Interviewer: A loop histidine stands out in this arginine-rich site on our target, a polysaccharide lyase from Rhodobacterales.

The target sequence: MKKFSIVGLFFATTLPSAVLAQNFEIIKPTESSFEVTETEIRVELSQNGCSAGYETACSIDFFQRSEYVSTHSHKHGDRVTYSWEIFVPEDFTYNALGHYLRAVRFLDGSGHSIFNFHLNTEVGYTIGQNTCIGLEGFGEWHLVEVHANWDSTEKKNIKDRTPGEIRVECDGVEVLSRSGRPNIGIDEEVWLALGLIGSTPLADGDNTKVLFRNVSIETQ

The starting minibinder: MKIDISKMTNEEIDDFFSDLYFIIKAKGKISDEELNKLFDEIQGLPPFSPLYKKKVQYLVDNYL

This is the structural model for those sequences.
Amino acid sequence: MKKFSIVGLFFATTLPSAVLAQNFEIIKPTESSFEVTETEIRVELSQNGCSAGYETACSIDFFQRSEYVSTHSHKHGDRVTYSWEIFVPEDFTYNALGHYLRAVRFLDGSGHSIFNFHLNTEVGYTIGQNTCIGLEGFGEWHLVEVHANWDSTEKKNIKDRTPGEIRVECDGVEVLSRSGRPNIGIDEEVWLALGLIGSTPLADGDNTKVLFRNVSIETQ
Amino acid sequence: MKIDISKMTNEEIDDFFSDLYFIIKAKGKISDEELNKLFDEIQGLPPFSPLYKKKVQYLVDNYL
């Protein structure tokens, strides 16, 4: 009998931040770089934040990571809506050489970042070459939604089409739409990594404090 | 194949880049480890970086 409803129904649920902490693995360099309250998640990178297990990366190219990585994954054939609200302070600054902070990523099992959002003081909060939230939106809460149809169908020619889809909306405005192509590797899975990661040392005066809230992962 | 991306907009290249990983992976001319490193480098470039087009063109020229 069946399946009557999955195609025709969508139930949106929002989990409290504390419940999401139980379903995520936290990776942080210092105790103060990631804080969870009942209503929000505060994330910050710091110059001296190098937790145990990251010492080699810190010693070569200052790597800072403060992320929730979901314990749930998704794979080929899954339709998922990811959403979060983000608040970037008006005094947010990251001036490290030639790099932006990555601020929410989608990881596969090999550690490859399939899909990244970036923060910087020149453009704002971006996804690929698209602006999600410009600098004028700092100092306010914004809603980000990622709608994915995860697809690992092998595509040997650029002209071939597959069911894969990724759409990004920022405050209800579509800023990216990729369709007709695979978006994960064969036999790969995808995890959400919410937070911040930087690949270069913080400059003096950098302020990377960012807030998240209302994080949701909904499979259809 | 001799695809020249110099006339594409950043959005067109971004869309093409998302495809490129899976096509190169399927051709098998490069290990997964090396491919992941090259793609991570490109994904780590700032938005609108002048290097972005050059690095994507390198992938096309050498592995597509």

How do they meet?

Designer: All structures and binding outcomes here are computed predictions, not measurements. That histidine, target His112, touches binder Tyr21, Asn36 and Asp40. Aspartates on the binder's first helix pair with target Arg178 and Arg181, and a binder loop rests against target Tyr100 and Gln129.

Interviewer: Characterise the effect of D40N/P46A on binding.

Designer: Favourable: predicted binding improves greatly. On the binder's second helix, Asp40 hydrogen-bonds to target His112, whereas Asn40 bonds to target Arg102 and touches Phe63. In the binder's loop, Ala46 keeps proline's packing and adds a backbone hydrogen bond with target Gly98, plausibly through the amide hydrogen proline lacks. Either mutation could be responsible, and both enter the running best.

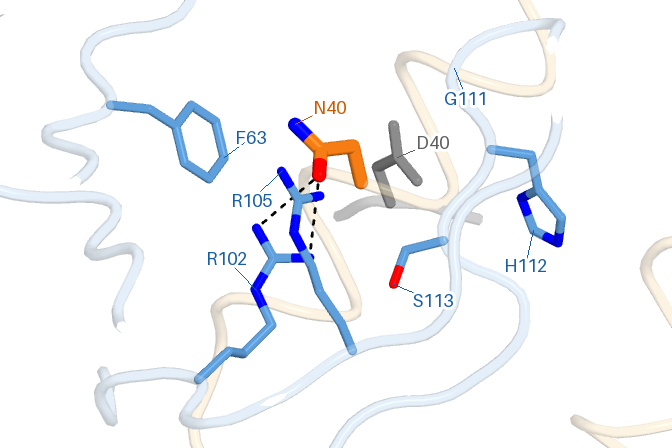
D40N near target Phe63, Arg102 and His112, with the old side chain gray, the new one orange and target residues blue. Here and below, any dashes link polar atoms that lie close in one sampled model; the text goes by what most predictions agree on, which may be fewer bonds.

Interviewer: Suppose E11Q/Y21Q/F48K were introduced. What would happen?

Designer: Binding is expected to weaken sharply. Binder position 11 stays peripheral, and Gln21 adds hydrogen bonds to target His112 and the Ile114 backbone. But binder Lys48 keeps only target Gln129, where phenylalanine also covers Gly128. Losing the aromatic rings may outweigh the new bonds, though this step cannot separate the mutations.

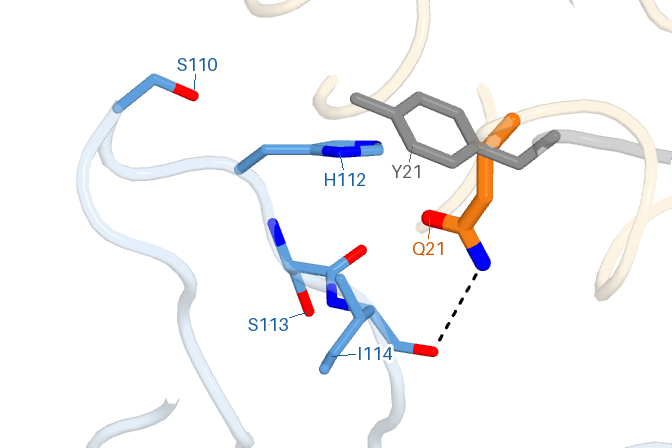
Y21Q beside target His112 and Ile114.

Interviewer: What's the binding outcome of E11R/F16W/Y21R?

Designer: A large predicted reduction, with no reliable placement of the binder. Beforehand, its Glu11 grazes target Gln129, its Phe16 has no stable contact, and its Tyr21 lies against target His112. Extra positive charge may suit this arginine-rich site poorly.

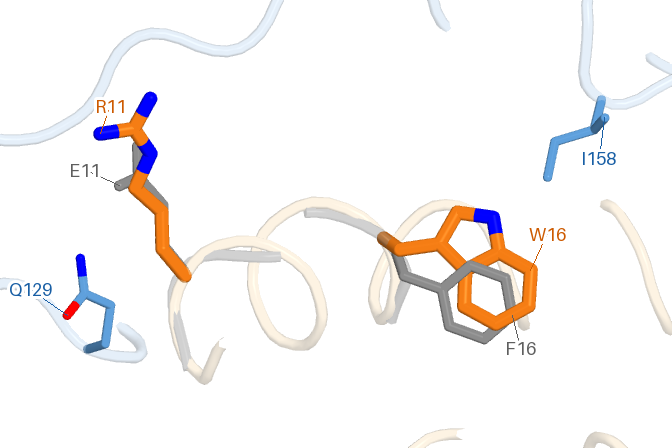
E11R and F16W, overlaid on the earlier pose, with target Gln129 and Ile158.

Interviewer: How's binding affected by D15I?

Designer: Very negatively, in the prediction. Binder Asp15, on the first helix, forms a salt bridge with target Arg178 and a backbone hydrogen bond to Arg181. The variant's position is uncertain, but isoleucine cannot pair with a charge, which probably matters here.

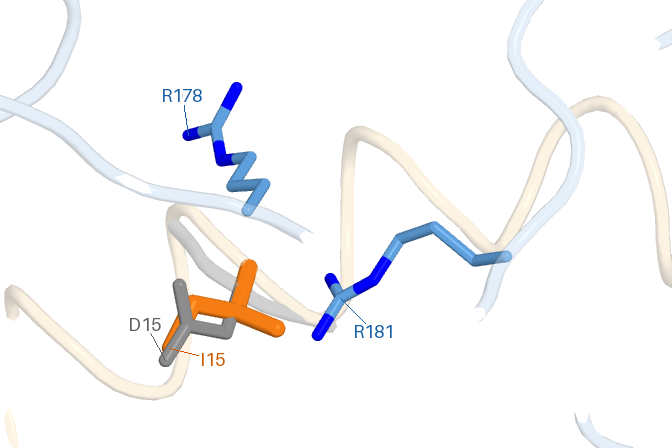
D15I, overlaid on the earlier pose, with target Arg178 and Arg181.

Interviewer: I need a binder at least as good as the running best. Does Y21N/N36R clear that bar?

Designer: No, it is predicted to fall far short, and its docking is unresolved. Binder Asn36 hydrogen-bonds to target Ser110 and joins binder Tyr21 against target His112. Shrinking the ring while lengthening the asparagine could disrupt that arrangement from either side.

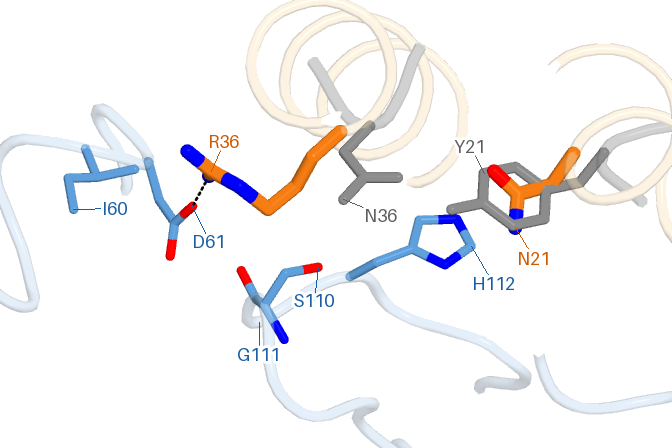
Y21N/N36R near target Asp61, Ser110 and His112.

Interviewer: Is binding enhanced by F48I?

Designer: No, modelled binding is much diminished. Phe48 in the binder's loop lies against target Gly128 and Gln129, while isoleucine only brushes Tyr100, Glu122 and Gln129. Binder Asp14 also loses its salt bridge to target Arg178. A flat ring seems to fit this surface better than a branched chain.

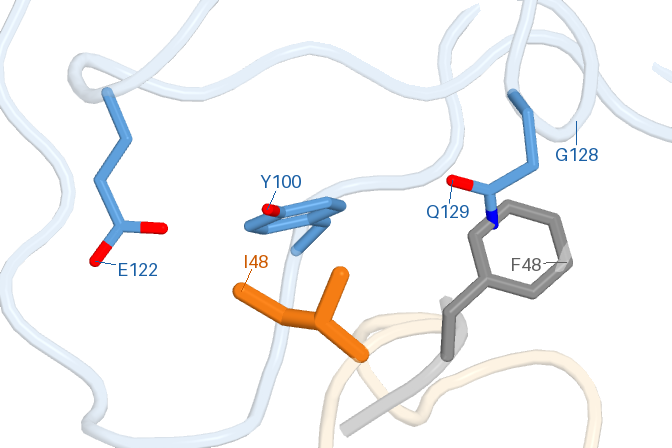
F48I with target Tyr100, Glu122, Gly128 and Gln129.

Interviewer: Characterise the effect of S18L/Q43L.

Designer: Unfavourable: computed binding suffers badly, and no dependable complex emerges. Binder Ser18 hydrogen-bonds to target Arg181, and binder Gln43 to the backbone of target Ser113. Leucine side chains can make neither bond, so either mutation might leave a polar partner unsatisfied.

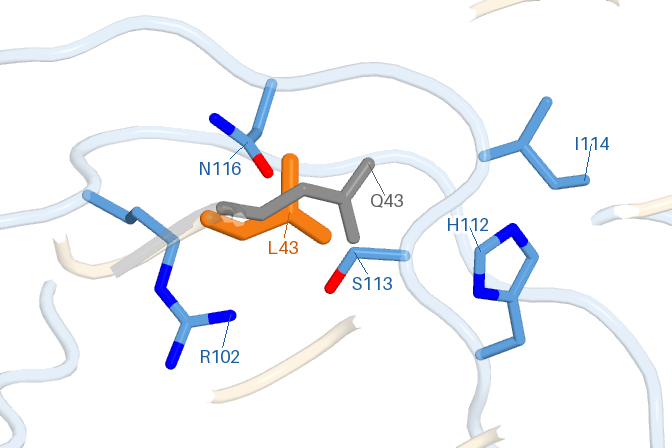
Q43L near target Arg102, Ser113 and Asn116.

Interviewer: Suppose the binder carried E11Y/I23Y/L45S. What then?

Designer: It would probably bind far more weakly, by the prediction. Of the original binder residues, only Leu45 makes firm contact, against target His99. Serine may give up that packing, or the tyrosines may be too bulky; the variant's geometry is too uncertain to say.

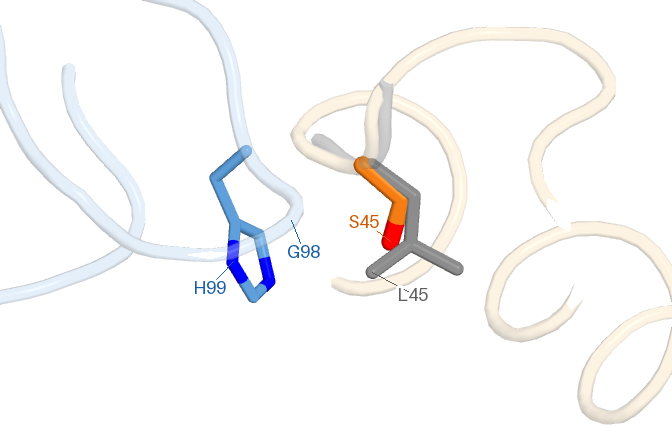
L45S beside target Gly98 and His99.

Interviewer: What's the outcome of Y21R alone?

Designer: A steep reduction in predicted binding, with no settled orientation. Binder Tyr21 offers target His112 an aromatic face, which a flexible cation apparently cannot replace. This mutation could account for the E11R/F16W/Y21R result, though that doesn't clear its companions.

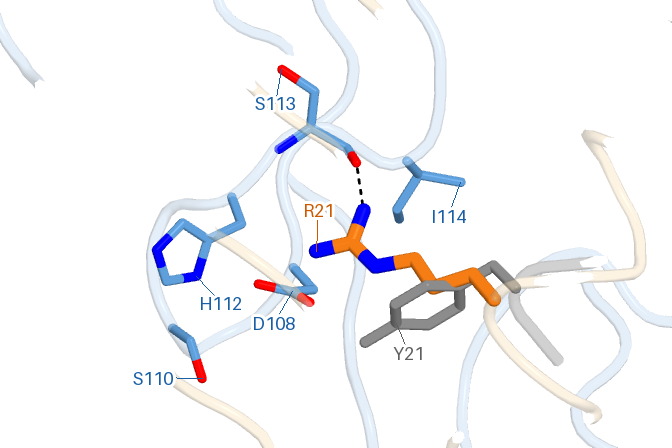
Y21R near target Asp108, His112 and Ile114.

Interviewer: How's binding affected by N40V?

Designer: Negatively, by a wide predicted margin. The new contacts are unclear, but valine cannot reproduce the hydrogen bond from binder Asn40 to target Arg102. That suggests this position needs polarity, despite its contact with target Phe63.

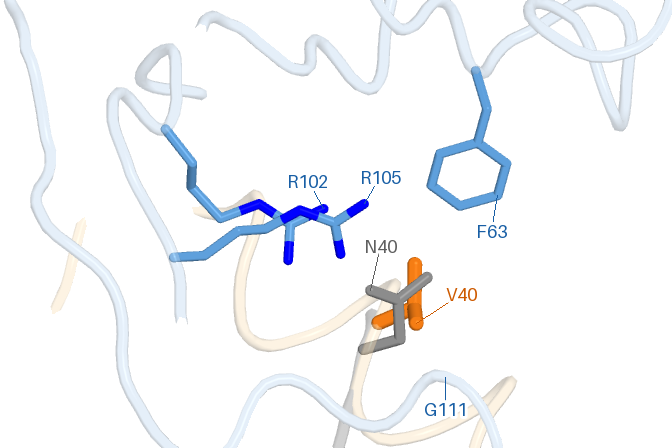
N40V with target Phe63, Arg102 and Arg105.

Interviewer: Does D19P/L45F at least match the running best?

Designer: No, expected binding falls well below it, without a trustworthy structure. Binder Asp19 forms a salt bridge with target Arg181; proline removes the charge and may kink the first helix. Phenylalanine might also crowd target His99, where binder Leu45 rests.

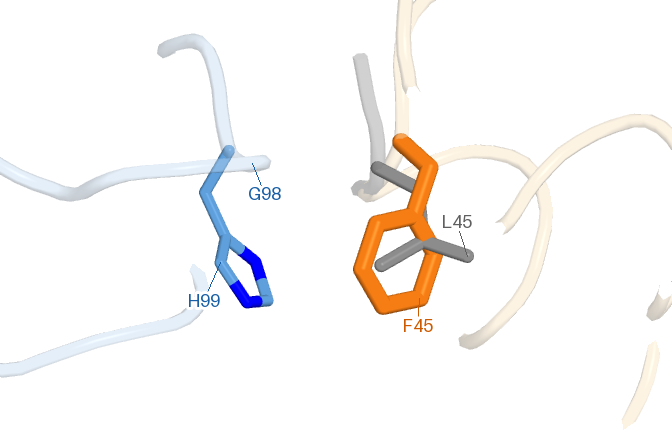
L45F, overlaid on the earlier pose, with target Gly98 and His99.

Interviewer: Is binding enhanced by S6K/I24L/E33S?

Designer: Yes, predicted binding is enhanced, and all three join the running best. These binder positions lie in an early loop, the first helix and the second helix, respectively. None holds a lasting target contact before or after, so contacts don't explain the gain.

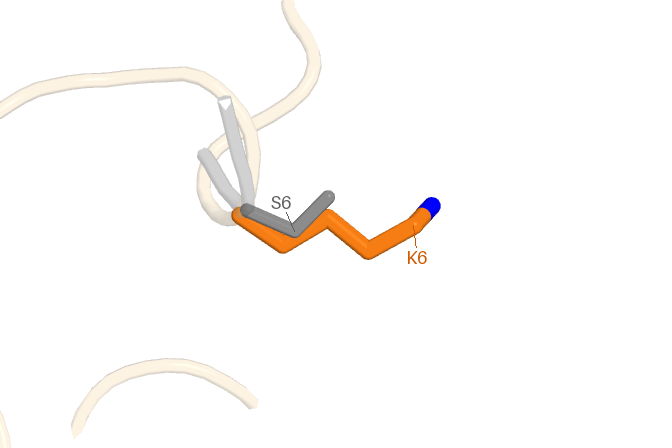
S6K, with no target residue close enough to draw.

Interviewer: Characterise the effect of I23E.

Designer: Favourable: modelled binding improves, and the mutation is kept. Binder Ile23 skims target Ile158, while glutamate finds no consistent partner. Elsewhere on that helix, Asp14 gains packing against target Gly128 and a hydrogen bond to the Gln129 backbone, while binder Asp15 loses its bridge to target Arg178. The benefit may be indirect, perhaps a small shift of the helix.

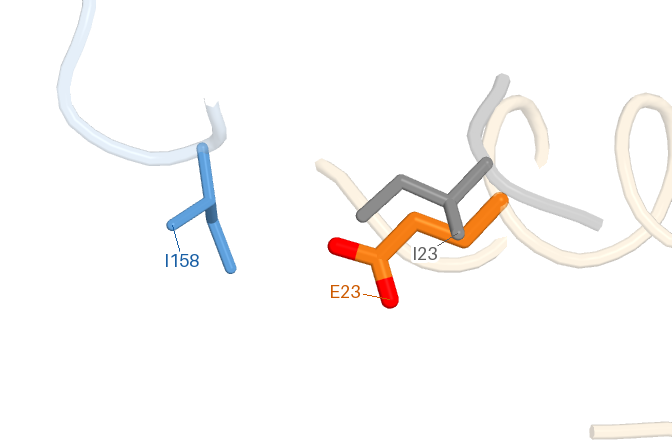
I23E near target Ile158.

Interviewer: Suppose N10F/Q43Y/A46E were introduced. What would happen?

Designer: Binding is predicted to weaken severely, leaving the new interface undefined. Binder Asn10 is marginal, but its Gln43 engages target Arg102, Ser113 and His118, and its Ala46 sits against target Gly98 and Tyr100. Larger side chains may not fit those spots, though no single mutation can be blamed.

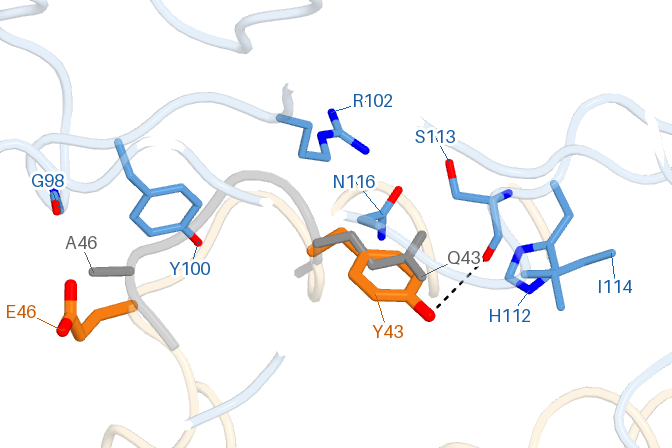
Q43Y and A46E with target Gly98, Tyr100, Arg102 and Ser113.

Interviewer: What's the binding outcome of Q43W?

Designer: A large computed reduction. Tryptophan retains hydrogen bonds to target Ser113 and His118 and spreads onto Phe115 and Asn116, while binder Ser18 loses its packing against target Arg178. The contacts don't fully explain this; perhaps the bulky ring unsettles the fit elsewhere.

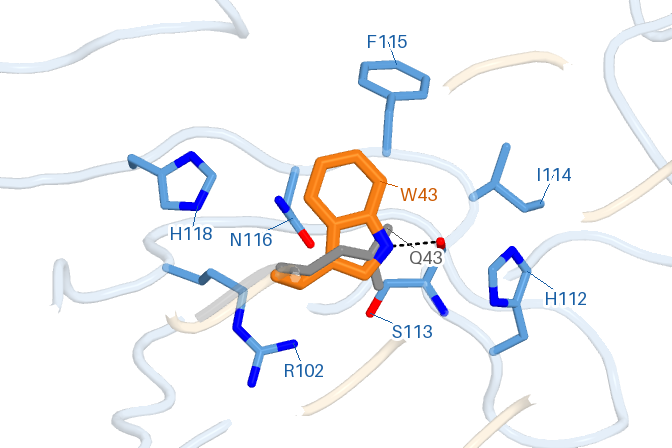
Q43W among target Arg102, Ser113, Phe115, Asn116 and His118.

Interviewer: Which design is best overall?

Designer: The one carrying S6K/I23E/I24L/E33S/D40N/P46A, with a confidently modelled interface and far better predicted binding than the start.

Its sequence: MKIDIKKMTNEEIDDFFSDLYFELKAKGKISDSELNKLFNEIQGLAPFSPLYKKKVQYLVDNYL

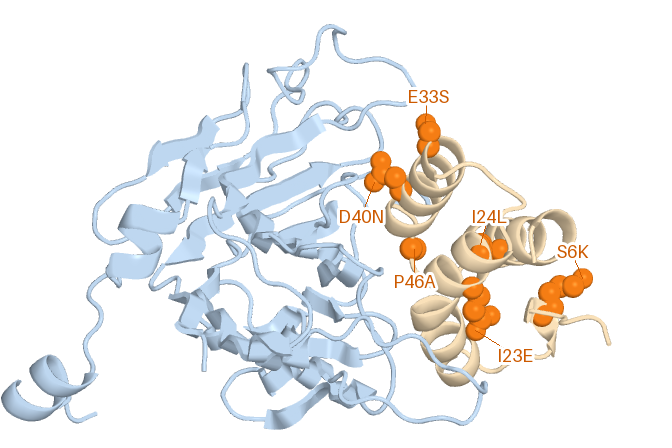
The whole final complex, target pale blue and binder pale orange, with side chains that differ from the start as orange spheres.

Interviewer: What does this target want from a binder?

Designer: The predictions favour a first helix with acidic Asp14, Asp15 and Asp19, plus small, polar Ser18, facing target Arg178 and Arg181. They favour aromatic rings at binder Tyr21, against target His112, and binder Phe48, against target Gly128 and Gln129. Binder Phe22 covers target Asn183 to Gly185, though no step varies it.

On the binder's second helix, they favour amides: Asn36 for target Ser110, Asn40 for target Arg102, and Gln43 for the target's Ser113 backbone. The following binder loop sets Leu45 and small Ala46 against target Gly98 to Tyr100. Evidence for binder positions 18, 19, 36, 45 and 46 comes from combined mutations, so it is less certain. At the binder's edge, Glu23 is preferred to isoleucine.

The predictions argue most directly against branched hydrophobic residues at binder positions 15, 40 and 48, arginine at 21, and tryptophan at 43, even though that ring touches more of the target.